# Reshaping a minibinder for a bacterial amidohydrolase-related protein

The target is a bacterial amidohydrolase-related domain-containing protein, possibly just one domain of it: MWKTAGDLGLIIELHIGSEYAAEASELASKYSEFTVLVDHMSEAKYGSGPEYCDVIRMSELENVYMKLSGLNHYADDAPFFESVAPFSRWVADAFGADRVVWGSGDPAIVDVHLEHWSEADRAKVKGDNLQKLLKF

The starting design is a 72-residue minibinder: QYFLEMYIVPVSEDVITKIEELIRRIVKNSKDKMTVEAEIIFDGNRLIIRLRMSKDSLKLAIEIIQEIAKIL

The site centres on a target strand running from G9 to H15, rich in hydrophobic side chains. Nearby, the target offers a loop bearing E19 and Y20, a helix with E23, L27 and K30, and further greasy surface at Y31, F34, L134 and F136. All structures and binding effects described here are computed, and none has been measured.

1. The binder replacements K55R and L58W are predicted to strengthen binding, making this mutant the running best. The starting design has no reliable modelled placement, but now R55, in a loop, forms a salt bridge with target E19 and contacts Y20. W58, on the second helix, lies against target L14, Y20, E23 and L27. Its broad ring plausibly anchors the helix, though either replacement could be responsible.

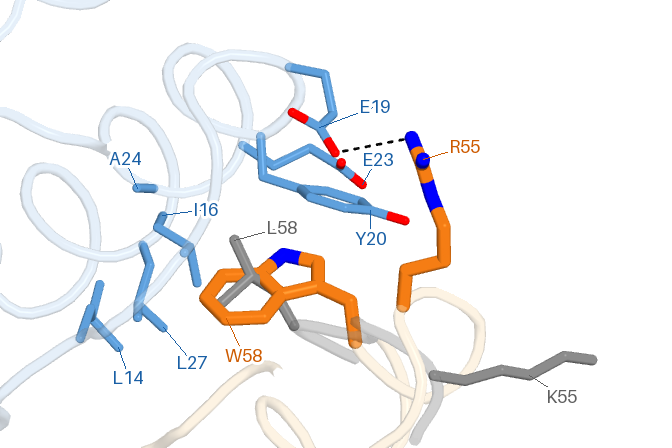
L58W and K55R, with old side chains gray, new ones orange, and target residues including E19, Y20 and L27 blue. In every panel, a dashed line is a polar contact in that particular model; some don't hold up in repeat predictions, and the text doesn't count them.

2. Q1T is predicted to make no real difference and is not kept. The glutamine at the binder's tip only grazes target H15, and threonine finds no lasting partner, so this position seems to contribute little.

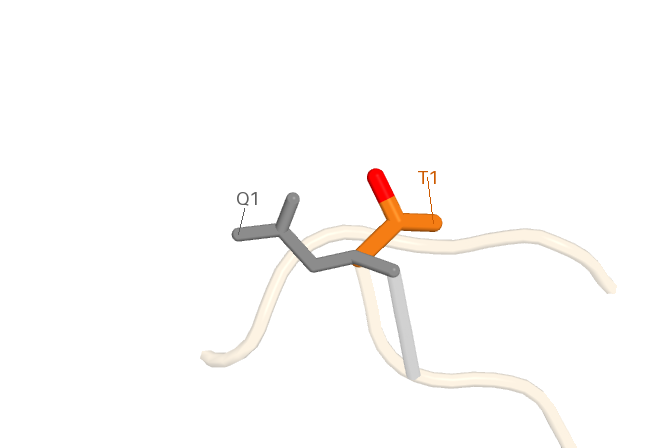
Q1T, with no target residue near enough to draw.

3. F3E with M6L comes out behind in the prediction and is dropped. Both sit on the binder's first strand. E3 keeps the backbone hydrogen bond to target H15 but loses the ring's packing against it, while L6 touches target I12 without reaching L10. Backbone pairing may need support from side chains.

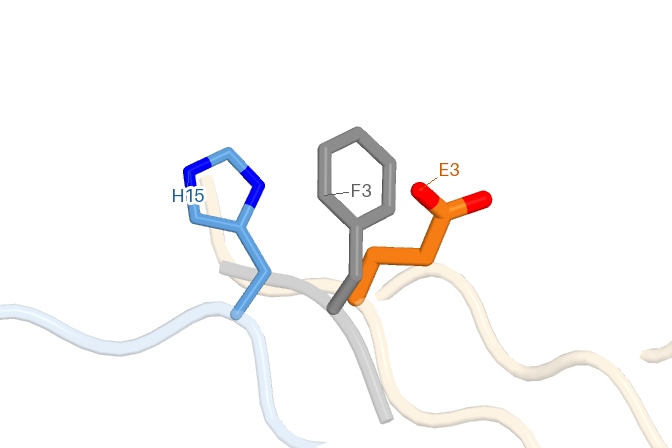
F3E beside target H15.

4. Y2F and Y7H are predicted to be tolerated, without a gain, so the running best stands. Lacking the hydroxyl, binder F2 loses the hydrogen bond to target E19 and keeps only its contact with I16. Binder H7 retains the backbone bond to target I11 but lets go of E13. The contacts do not explain why these losses cost so little.

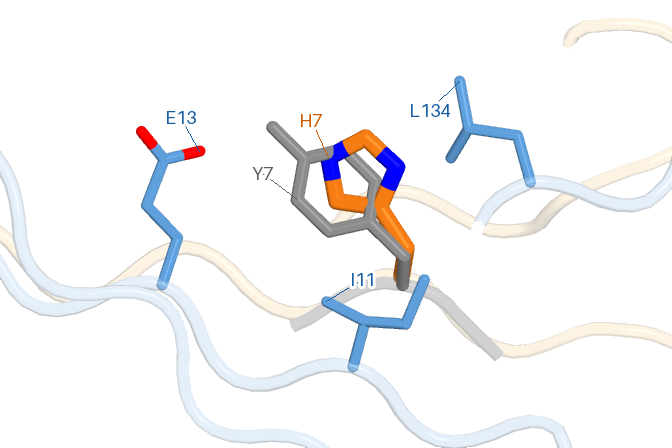
Y7H with target I11, E13 and L134.

5. L4V is predicted to be advantageous and is carried forward. The smaller strand residue still touches target L14 but leaves I12, while binder W58 gains contact with target I16. Valine's preference for strands, or extra room for the tryptophan, may outweigh the lost packing.

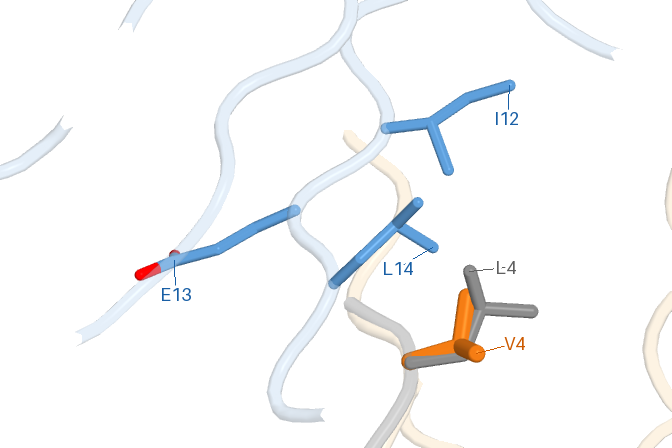
L4V opposite target I12, E13 and L14.

6. Together, I8A and A69G are predicted to weaken binding greatly, and both are discarded. Binder I8 had rested on target L10, and A69 on target Y31 and F34; the mutant can no longer be placed reliably. Both replacements remove hydrophobic surface, and glycine may also loosen the helix.

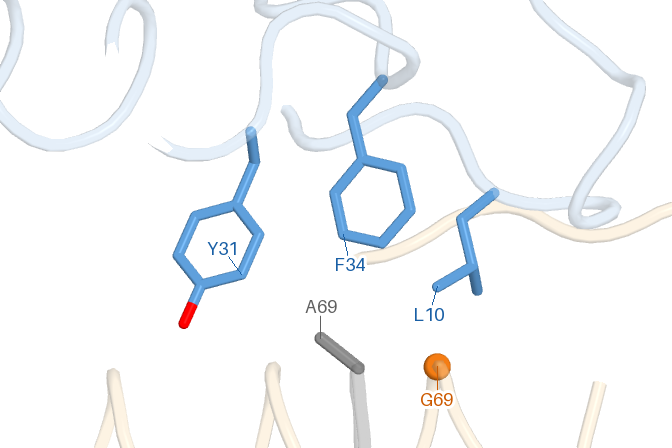
A69G near target L10, Y31 and F34.

7. I65W is predicted to be damaging and is left out. On the binder's helix, isoleucine fits against target I12 and L27. Tryptophan keeps the first but trades the second for target F34 and V36, suggesting that the ring is too bulky to settle in the same spot.

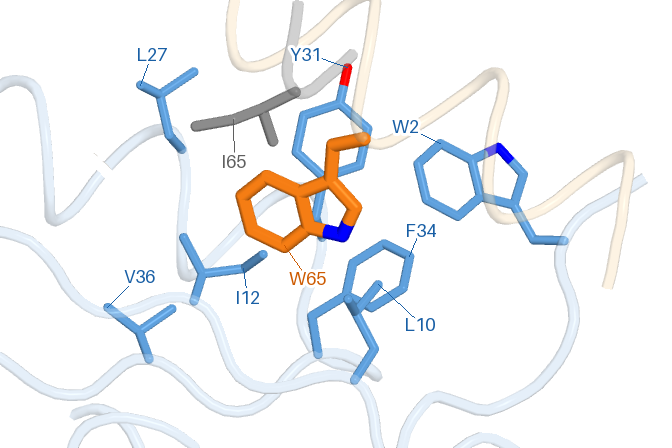
I65W among target I12, L27, F34 and V36.

8. E5K with V11A comes out level in the prediction, and neither is adopted. Lysine removes a close approach of like charges with target E13 and preserves the backbone bond, while A11, in a binder loop, just brushes target L8. The apparent repulsion may cost little, perhaps because water screens it.

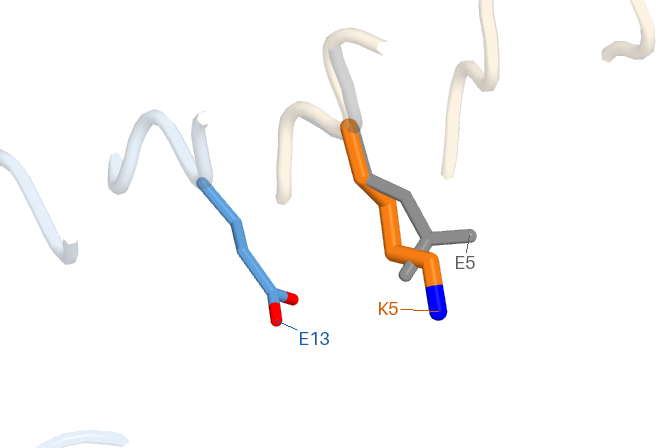
E5K next to target E13.

9. The mutant carrying I8V and I65V falls behind the running best in the prediction and is set aside. Binder V8 still meets target L10, but V65 leaves target L27 and scarcely reaches I12. The backbone bond from binder V9 to target G9 also disappears, hinting that the strand pairing frays at this end.

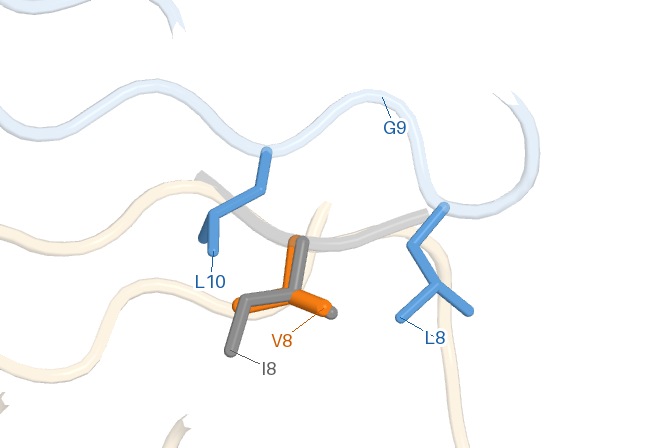
I8V alongside target L8, G9 and L10.

10. V4Y and Q66W are predicted to be severely damaging and go no further. Binder V4 had contacted target L14, and Q66, on the helix, target Y31. With large rings at both positions, no dependable binding arrangement emerges. Crowding is a reasonable guess, but it cannot be pinned on either one.

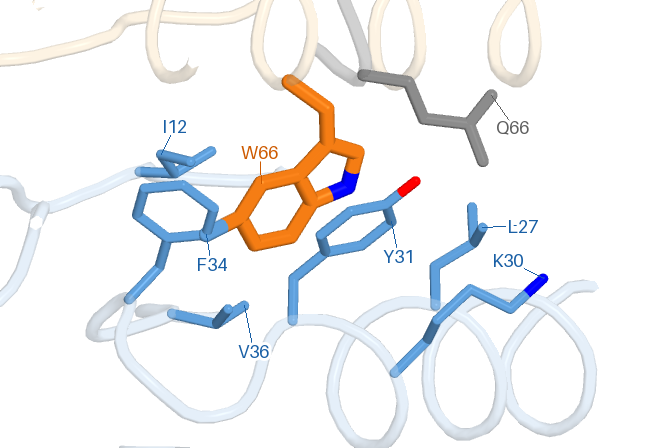
Q66W with target residues including L27, K30, Y31 and F34.

11. Alone, I65V is predicted to be neutral, leaving the running best unchanged. Valine only skims target I12 and L27, where isoleucine sat firmly. The setback in mutant 9 therefore probably comes from I8V, or from shortening both side chains at once.

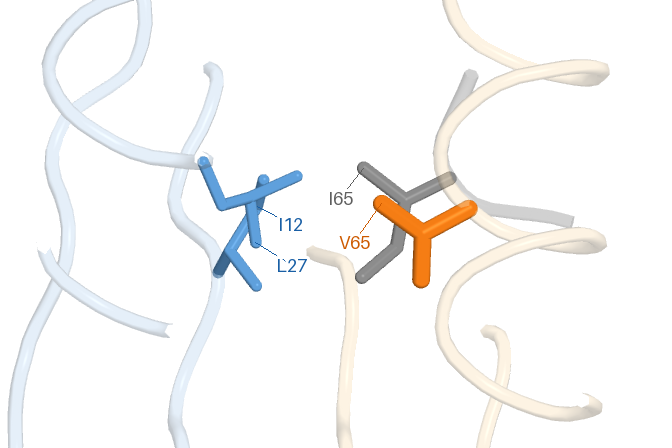
I65V facing target I12 and L27.

12. M6L paired with Y7H comes out ahead in the prediction and becomes the running best. Binder L6 covers target L10 and I12, as methionine did. Binder H7 keeps its backbone bond to target I11 and exchanges packing there for a hydrogen bond to E13, which may help. Both replacements appeared earlier without a gain, so their companions and background seem to matter.

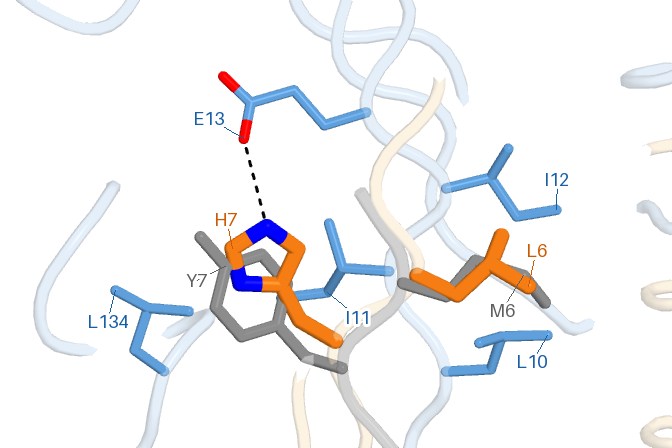
Y7H and M6L with target L10, I11, I12 and E13.

13. Y2H with P10L is predicted to weaken binding sharply, and neither stays. Binder Y2 had spread over target H15, I16, G17 and Y20, hydrogen bonding to G17 and E19. Histidine retains only the packing with target I16 and Y20. In the binder's loop, leucine touches target L8 more faintly than proline did, so both ends of the strand may suffer.

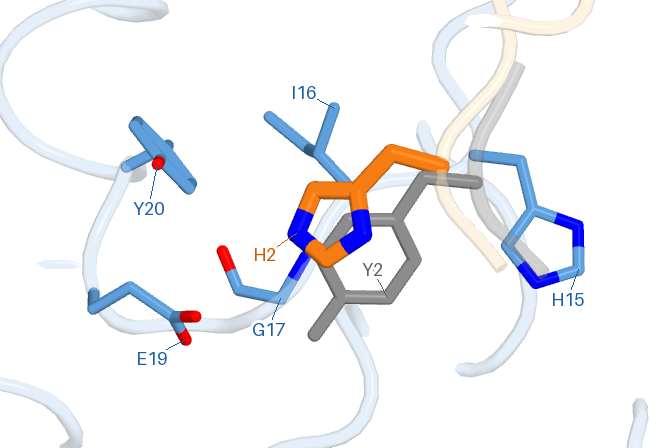
Y2H by target H15, I16, G17, E19 and Y20.

14. V9F and I62D are predicted to be advantageous, and both join the running best. Binder F9 keeps the backbone bond to target G9 and adds packing against G9, I11 and L134. On the helix, D62 gives up target L27 for a salt bridge with K30 and hydrogen bonds with Y31. Each seems suited to its surroundings, a ring on a greasy patch and an acid beside a lysine, but their contributions are not separated.

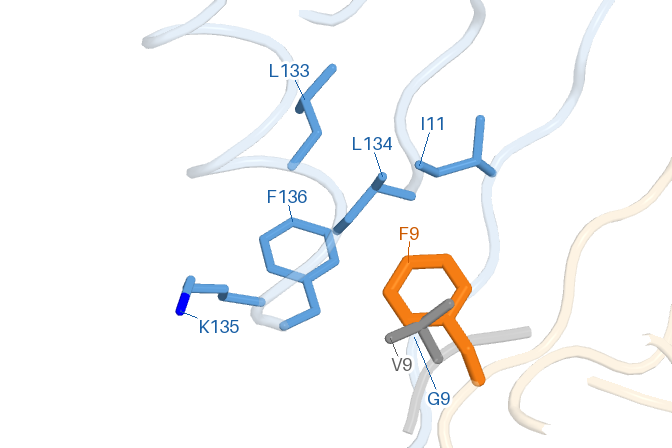
V9F near target G9, I11, L134 and F136.

15. The prediction puts F9Y with M53F behind, so the pair is rejected. Binder Y9 keeps its backbone bond but packs against target F136 in place of G9, I11 and L134. F53, in a binder loop, gains target Y20, while binder W58 loses target I16. The hydroxyl may suit the greasy patch poorly, or the added ring may disturb its neighbours.

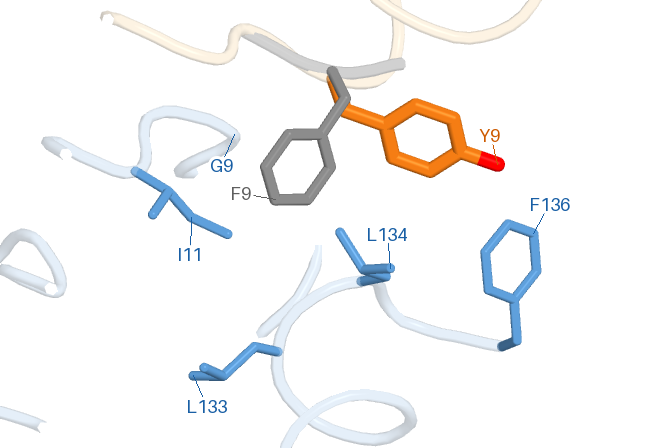
F9Y with target G9, I11, L134 and F136.

16. Y2H by itself is predicted to be highly damaging and is not retained. Tyrosine's broad contact with target H15, I16, G17, E19 and Y20 gives way to a hydrogen bond with Y20. The binder shifts, with its E5 now pairing with target H15 and its H7 with target E13. The larger ring apparently helps hold the strand in register.

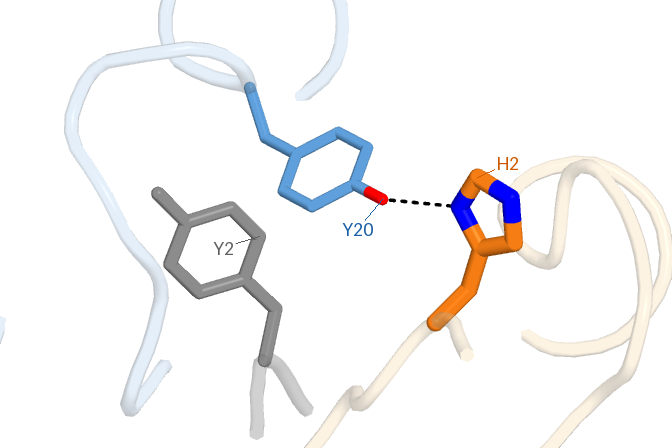
Y2H and target Y20, with the old binder laid onto the new pose.

17. R55P with I65V is predicted to weaken binding, and the running best stands. Proline rests against target Y20 but cannot replace the salt bridge that arginine now makes with target E23. Binder V65 touches target I12, Y31 and F34. Since I65V alone was neutral earlier, the lost charge or stiffened loop is the likelier cause.

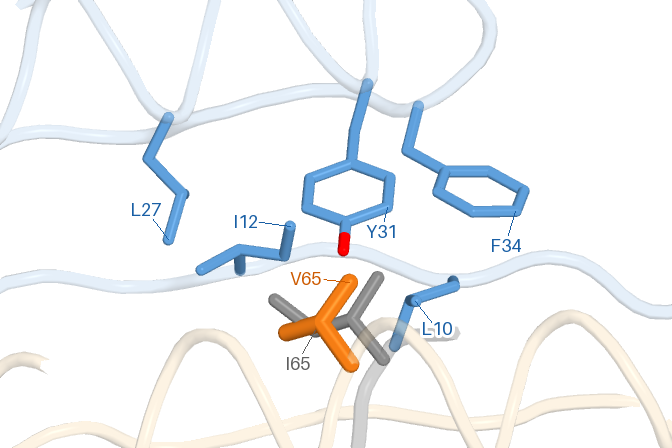
I65V amid target I12, L27, Y31 and F34.

18. P10N with I65V comes out ahead in the prediction, and both are kept. Proline only grazed target D7 and L8, whereas asparagine lies against target F136. Binder V65 holds target I12 and Y31 but loses L27. Given valine's earlier showing, the loop replacement probably supplies the gain, although it is never tested alone.

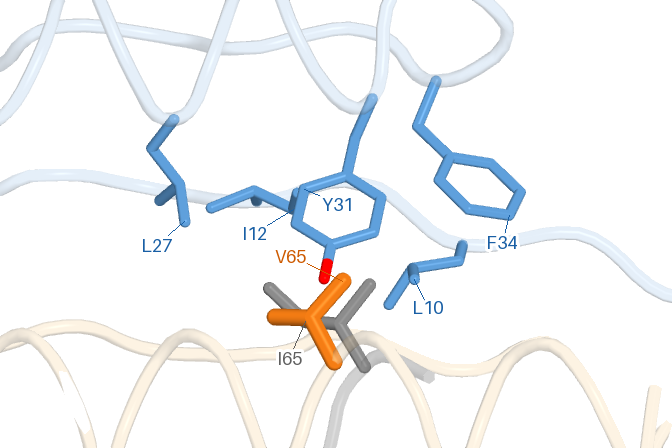
I65V with target L10, I12, L27, Y31 and F34.

19. N10Y and Q66V land far behind in the prediction and are dropped. Binder Y10 keeps target F136 and adds packing and a hydrogen bond to the backbone of target K135. V66 settles on target Y31, which glutamine hardly reached. The interface looks richer, so the contacts do not account for this result.

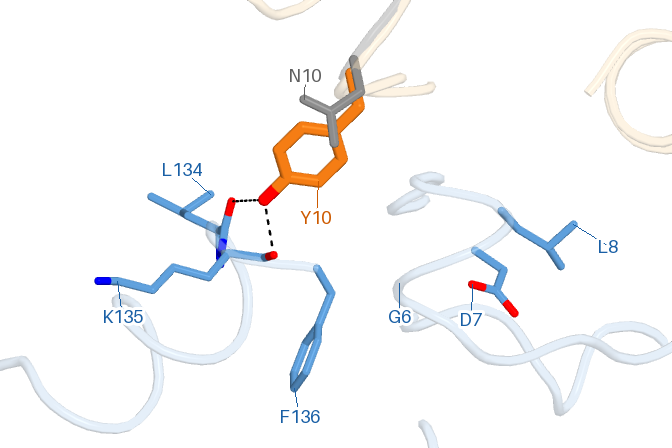
N10Y near target D7, L8, K135 and F136.

The best design overall is mutant 18, which carries L4V, M6L, Y7H, V9F, P10N, K55R, L58W, I62D and I65V. It comes out far ahead of the start in the prediction, with a confidently modelled interface.

Its sequence is: QYFVELHIFNVSEDVITKIEELIRRIVKNSKDKMTVEAEIIFDGNRLIIRLRMSRDSWKLADEIVQEIAKIL

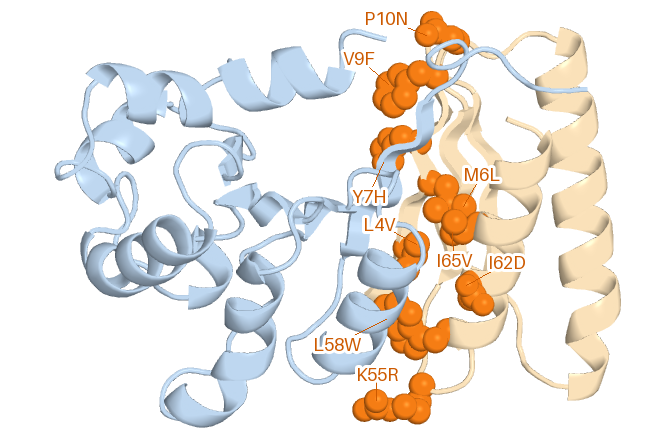
The final complex, with the target pale blue, the binder pale orange and side chains that differ from the start as orange spheres.

The predictions favor a binder that pairs a strand with the target's own, through backbone bonds from binder positions 3, 5, 7 and 9 to target H15, E13, I11 and G9. Aromatic residues sit at both ends: binder Y2 and F3 around target H15 and the following loop, and binder F9 against target I11, L134 and F136. Between them, the favored design has a compact valine at 4, leucine at 6 and a histidine at 7 that hydrogen bonds to target E13. Asparagine follows the strand at 10.

Along the binder's helix and the loop before it, the predictions favor arginine at 55 near target E19 and E23, tryptophan at 58 against target Y20, and an acid at 62 for target K30 and Y31. Modest hydrophobic side chains suit binder positions 65 and 69.

The clearest things to avoid in the binder are histidine at 2 and tryptophan at 65, each predicted to be damaging alone. Paired replacements also argue, less directly, against an acid at 3, large rings at 4, 10 or 66, smaller residues at 8 or 69, and proline at 55.